# Side-chain changes in a minibinder against a Peptostreptococcus putative endonuclease

The target was a putative endonuclease from Peptostreptococcus.

Target sequence: MFTYIIRCMDDSLYCGYTTDIDRRIEEHKKSIGSKYVRAKKYKKTEIVFRLKSKCDAMKLEKRIKKLKKQEKEKLIAGDISLLSSFEIEFSIYFSE

Starting binder: SPSEFPRPGFYLIFRKRMVNGEIVDVPVEQSKAEHREMLAAGITMREWARRRMRESVRRAQAQ

Co-folded model of the target and the binder:
Amino acid sequence: MFTYIIRCMDDSLYCGYTTDIDRRIEEHKKSIGSKYVRAKKYKKTEIVFRLKSKCDAMKLEKRIKKLKKQEKEKLIAGDISLLSSFEIEFSIYFSE
Amino acid sequence: SPSEFPRPGFYLIFRKRMVNGEIVDVPVEQSKAEHREMLAAGITMREWARRRMRESVRRAQAQ
């Protein structure tokens, strides 16, 4: 299970979760993903987290969605201490 | 796979790398102390992991 942050063409950020990150990113690139990303257009995958379960991925998504834009930017840069109170295990993937 | 998730006291970071014509995810570990040093130095986690992987390659080639 994966939780991810993508950047749209207007510099806004979108957070989602999926079982298949490669498929989901391709859907966003083709503008057949979420309504938000279809309207704003996919620009870049900023960061991807892997979690053990759907429940954990949903919890991380909710936590990230509560962050302000500036805090999401810090997280994307790699300041994982912003999630220090989040006790669920995850690994980090950078797309390139 | 044995280490898809971090061991205690560490972050686990995967970076894409070309190995034998295929793109694979390669793990890099970062301690909590190294994380604090990275932040103090103003280095992004992507750049930190890139430097760590480059050092690992140099050591392997030196042997």

Nothing here was measured: all structures and outcomes are computational predictions.

## The first strand and the patch around target Ile80

Step 1 combined Y11Q, F14L and R46N in the starting binder, and the predicted effect was negative. Leu14 kept backbone pairing with the target but lost Phe14's packing against target Ser91. Asn46 gave up Arg46's salt bridge to target Glu96 and hydrogen bond to the Ser95 backbone. These losses may have outweighed new contacts elsewhere.

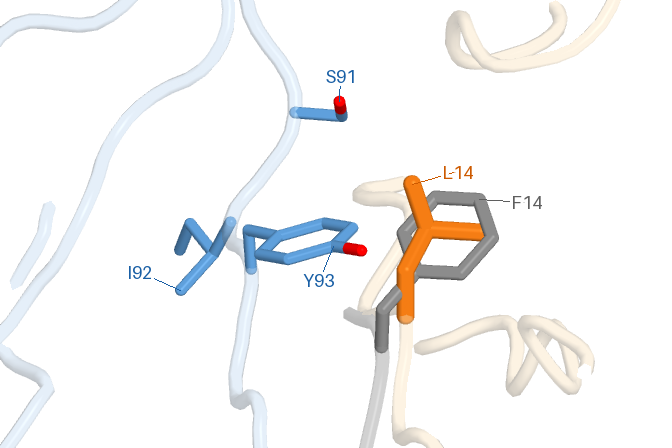
F14L beside target Ser91, Ile92 and Tyr93, with the old side chain gray, the new one orange and target residues blue. Dashes in these pictures mark polar contacts in a single prediction; the text follows the consensus of the predictions, so the two can differ.

Step 2 tried Y11P on the starting design, still the current lead, and predicted affinity fell sharply. Tyr11 had rested against target Ile80, whereas the variant could not be placed reliably. Proline lacks an amide hydrogen and restricts the backbone, so it probably distorted the binder's first strand.

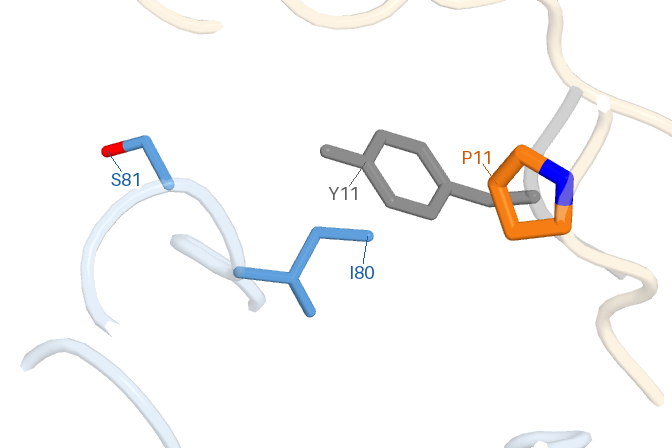
Y11P near target Ile80 and Ser81.

In step 3, L39F was predicted to be damaging. Both residues contacted target Asp79 from the binder's first helix, but binder Thr44 lost touch with target Ala77. The bulkier ring may have nudged that neighboring loop away.

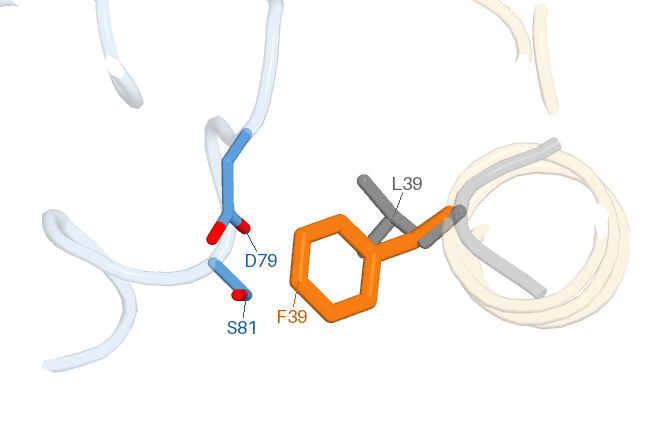
L39F near target Asp79 and Ser81.

## Along the target strand at Tyr93

D25L, in step 4, had a strongly negative predicted effect. Asp25, on the binder's second strand, had lain against target Tyr93. Leucine might seem a natural partner for an aromatic ring, yet no dependable binding mode emerged, and the contacts did not reveal why.

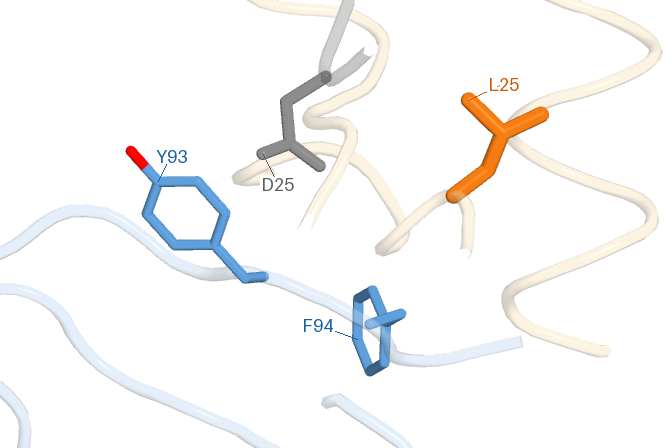
D25L overlaid on the earlier pose, with target Tyr93 and Phe94.

Step 5 paired F14I with T44I, and predicted affinity dropped steeply. Phe14 had contacted target Ser91 and Tyr93 while its backbone paired with Ile92, and Thr44 had touched target Ala77. The variant's placement was uncertain, so neither change could be singled out.

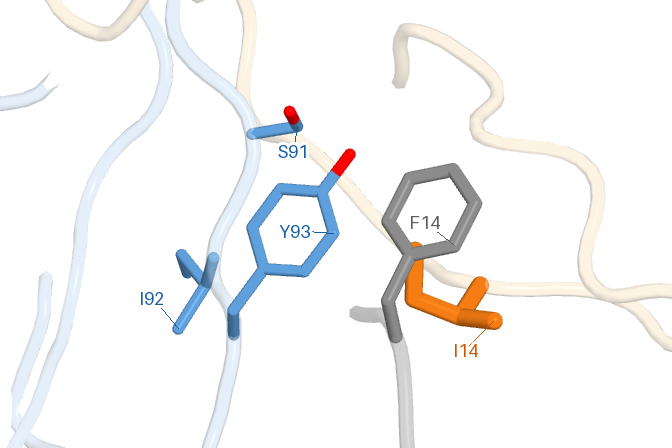
F14I overlaid on the earlier pose, with target Ser91, Ile92 and Tyr93.

E4K, I13K and D25E, in step 6, were predicted to be very damaging. No convincing complex formed in the model. Lys4 put a positive charge where Glu4 had formed a salt bridge with target Arg50, and Lys13 put one where isoleucine had met target Phe94. Either could have contributed, as could lengthening Asp25.

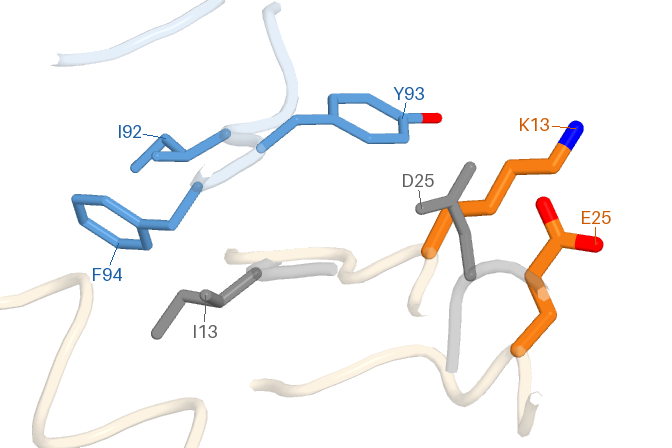
I13K and D25E overlaid on the earlier pose, with target Ile92, Tyr93 and Phe94.

With E4I and F14W in step 7, predicted affinity fell. Ile4 touched target Arg50 without a salt bridge, and Trp14 kept target Tyr93 but lost Ser91. Binder Arg46 also lost its bridge to target Glu96, leaving several possible causes.

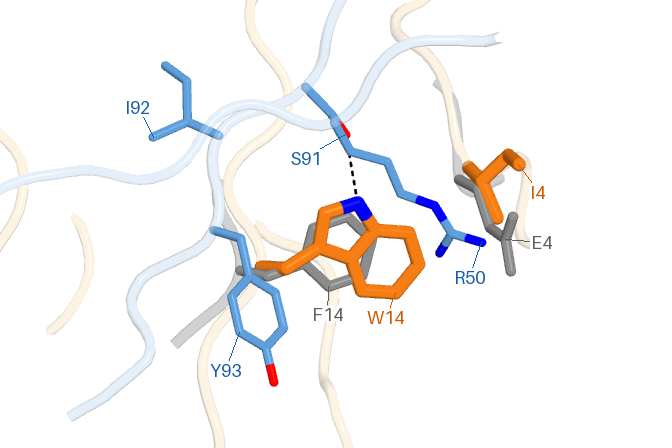
F14W and E4I with target Arg50, Ser91, Ile92 and Tyr93.

## Around target Phe94 and Glu96

Step 8 introduced F14H, K16L and R46D, with a negative predicted effect. His14 and Leu16 both gained backbone hydrogen bonds to target Phe94, but His14 lost the Ser91 contact. Asp46 only grazed target Phe94 and dropped arginine's links to Ser95 and Glu96. An acid probably suited the neighborhood of Glu96 poorly.

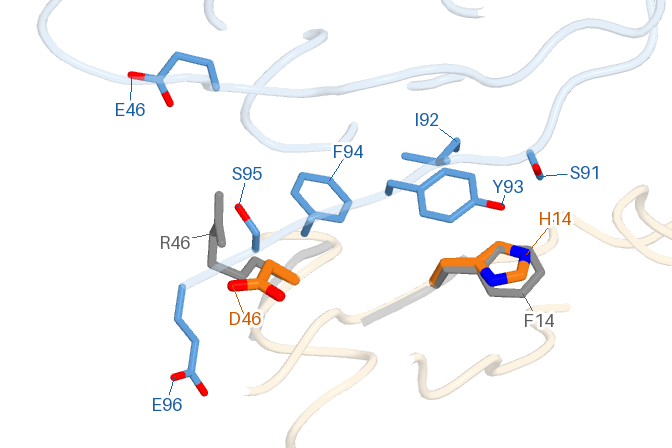
F14H and R46D with target Glu46 and Ser91 through Glu96.

Step 9 made the single change K16R, and predicted affinity rose. Lys16 had hardly reached target Glu96. Arg16 formed a salt bridge with target Asp22, lay along Tyr93, Phe94 and Ser95, and paired its backbone with Phe94 and Glu96. Since the charge was unchanged, arginine's reach and broad guanidinium group were the likely advantage. Although binder Arg46 lost its bridge to target Glu96, this became the current lead.

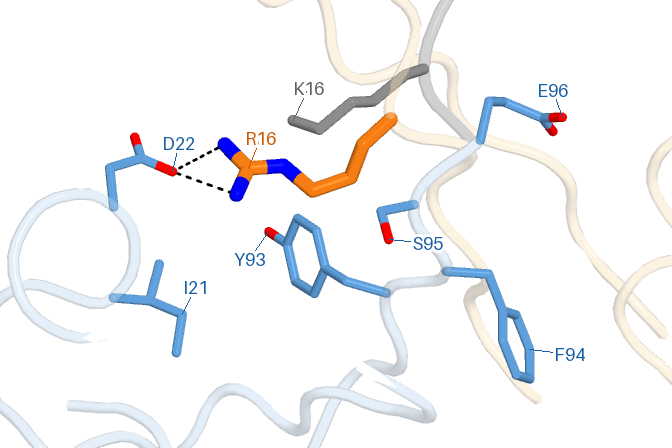
K16R with target Ile21, Asp22 and Tyr93 through Glu96.

Adding E4W, D25Y and R46Y in step 10 was predicted to be severely damaging. The aromatic residues all touched the target, but Trp4 lost the salt bridge to target Arg50, and Tyr46 lost hydrogen bonds to the backbones of target Glu46 and Ser95. Bulk apparently could not replace those polar contacts.

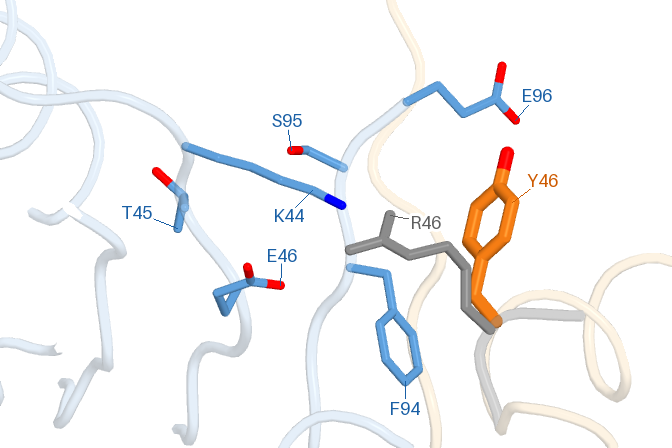
R46Y with target Lys44 through Glu46 and Phe94 through Glu96.

## The binder's N-terminal loop and first strand

Step 11 combined P6S with F14W, and predicted affinity fell a long way. Pro6 had sat against target Phe90, and Phe14 against target Ser91 and Tyr93, but the variant had no trustworthy placement. A looser loop and an oversized ring were both plausible causes.

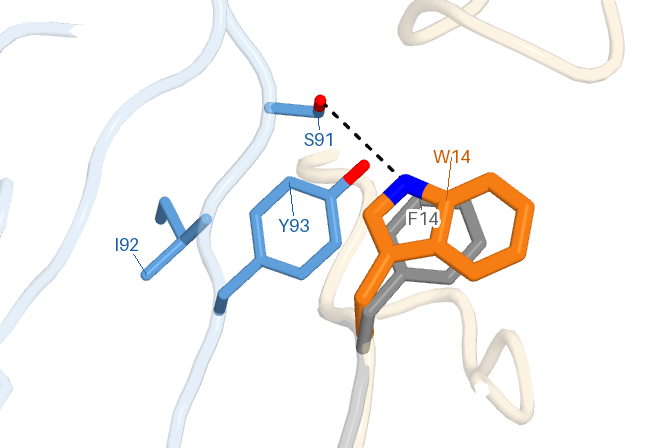
F14W beside target Ser91, Ile92 and Tyr93.

For F5R, L12H and R15Q in step 12, the predicted effect was strongly negative. Phe5 had nestled among target Arg50, Leu51, Lys52, Glu89 and Phe90, whereas Arg5 merely brushed Glu89, and neighboring binder Glu4 lost its contacts. His12 lost packing against target Ser91, and Gln15 replaced a salt bridge to target Glu96 with a hydrogen bond. The loop may have lost its anchor, though F5R was not tested alone.

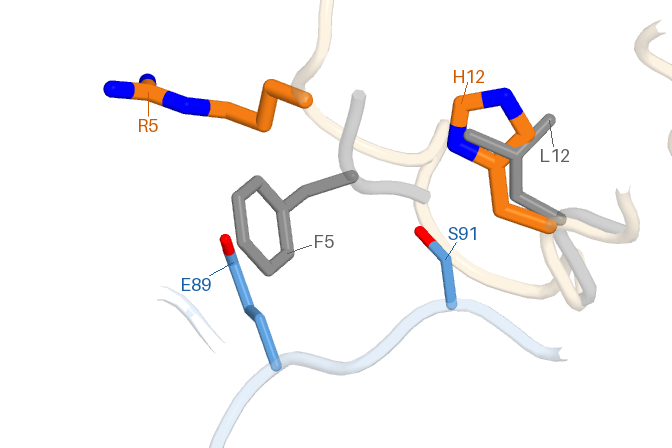
F5R and L12H near target Glu89 and Ser91, with the old binder overlaid on the new pose.

Step 13 brought I13F, F14V and R16N, and predicted affinity declined sharply. Phe13 reached target Ile80 and Ile92 in addition to Phe94, but Val14 lost target Ser91. Asn16 lost the bridge to target Asp22 and backbone pairing with Glu96. The added hydrophobic contact seemingly could not compensate.

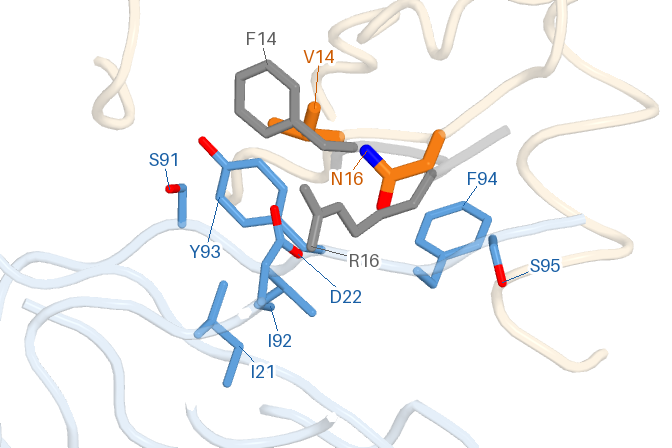
R16N and F14V with target Ile21, Asp22 and Ser91 through Ser95.

In step 14, L12M and R16K were predicted to be highly damaging. Met12 preserved leucine's contacts with target Ser91 and Ile92, while Lys16 kept only a glancing contact with target Phe94. Together with step 9, this suggested that positive charge alone was insufficient at position 16, although methionine may have added to the cost.

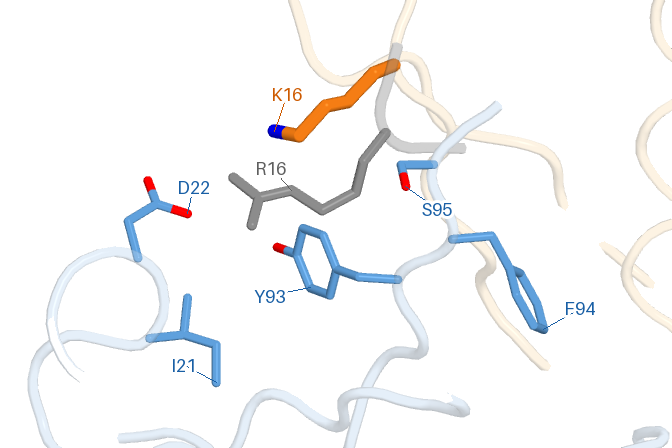
R16K with target Ile21, Asp22 and Tyr93 through Ser95.

## The flanks of the paired strands

Step 15 paired Y11I with R15M, and the predicted effect was positive. Ile11 retained the contact with target Ile80, while Met15 exchanged a salt bridge to target Glu96 for packing against Phe94 and Glu96. Isoleucine's preference for strands and methionine's flexible nonpolar chain could each have helped. Both joined Arg16 in the current lead.

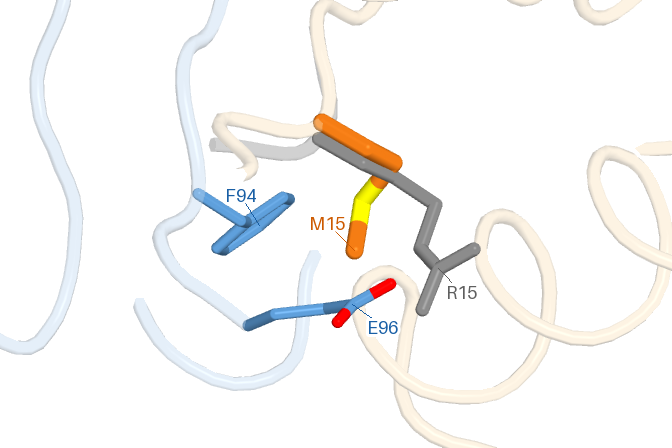
R15M beside target Phe94 and Glu96.

E4I alone, in step 16, was predicted to be tolerated, with essentially no change. Ile4 lost the salt bridge to target Arg50 but kept its packing there and the backbone hydrogen bond to target Ser91. The bridge therefore looked dispensable, hinting that F14W had been the problem in step 7, albeit in a different background. The current lead kept Glu4.

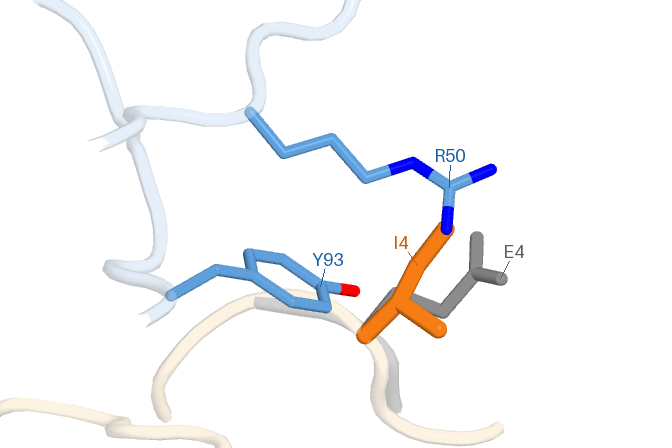
E4I with target Arg50 and Tyr93.

Step 17 combined R17M, K32N and M53A, and predicted affinity rose. Met17 lay against target Glu96 as arginine had, position 32 made no lasting target contact before or after, and Ala53 gave up a marginal one with Glu96. Binder Arg16 even lost packing against target Tyr93 and Phe94, so the contacts did not explain the gain. All three changes were carried forward.

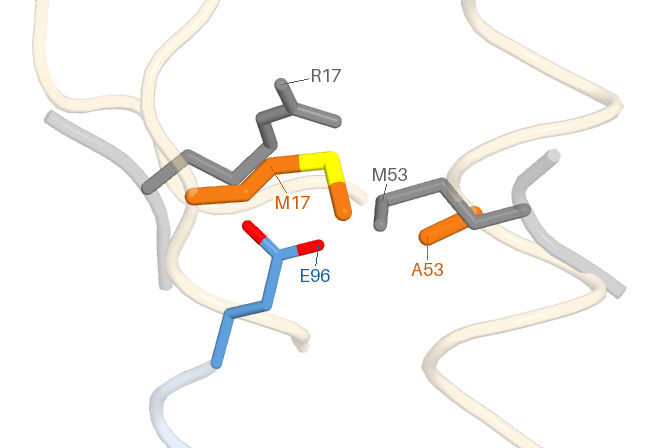
R17M and M53A near target Glu96.

E4T, F14S and M45V, in step 18, had a large negative predicted effect. Ser14 kept its backbone pairing but lost packing against target Ser91 and Tyr93. The shorter Val45 no longer reached target Ile92, and Thr4 lacked the bridge to target Arg50. Given step 16, lost packing seemed the likelier cause.

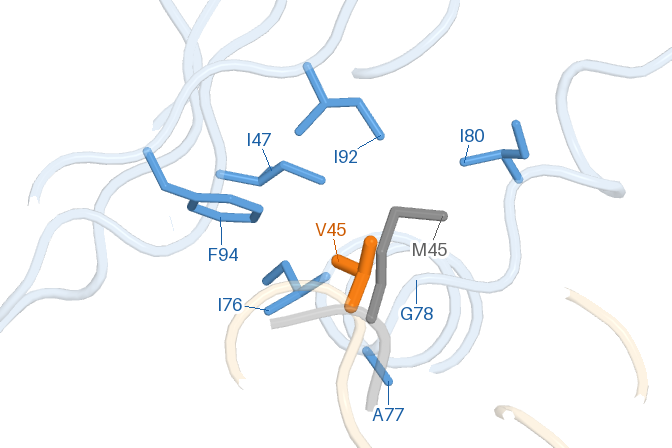
M45V among target Ile47, Ile76, Ala77, Gly78, Ile80, Ile92 and Phe94.

## The whole interface

The best design came from step 17 and carried Y11I, R15M, K16R, R17M, K32N and M53A. Its predicted affinity was far above that of the starting binder, and its interface was modelled with confidence.

Final binder: SPSEFPRPGFILIFMRMMVNGEIVDVPVEQSNAEHREMLAAGITMREWARRRARESVRRAQAQ

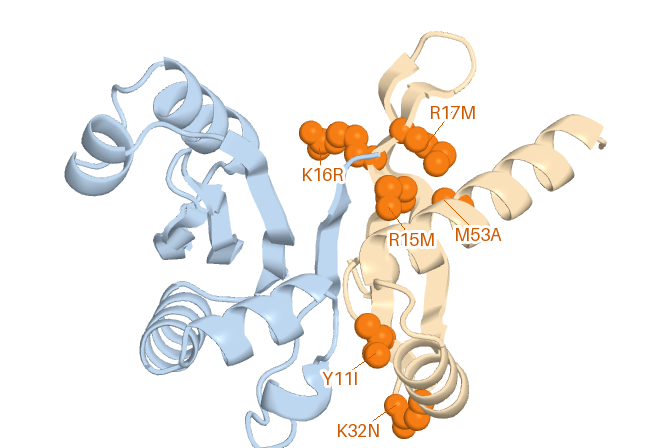
The final complex, with the target pale blue, the binder pale orange and side chains that differ from the start as orange spheres.

The predictions favored a binder strand, residues 12 to 16, paired backbone to backbone with target Ile92 through Glu96. Arginine at 16, reaching target Asp22, had the clearest support. Phenylalanine was preferred at 14, against target Ser91 and Tyr93, although its replacements always came with other changes. Nonpolar side chains suited binder positions 11, 12, 13 and 15, facing target Ile80, Ser91 and Phe94.

Around that strand, the favored designs kept Phe5 against target Leu51 and Phe90, the long Met45 against target Ile92, and Arg46 hydrogen bonding to the target backbone, all on evidence from combined changes. Position 4 accepted isoleucine in place of its charge. The predictions argued against proline at 11, phenylalanine at 39, leucine for Asp25, and treating lysine as interchangeable with arginine at 16.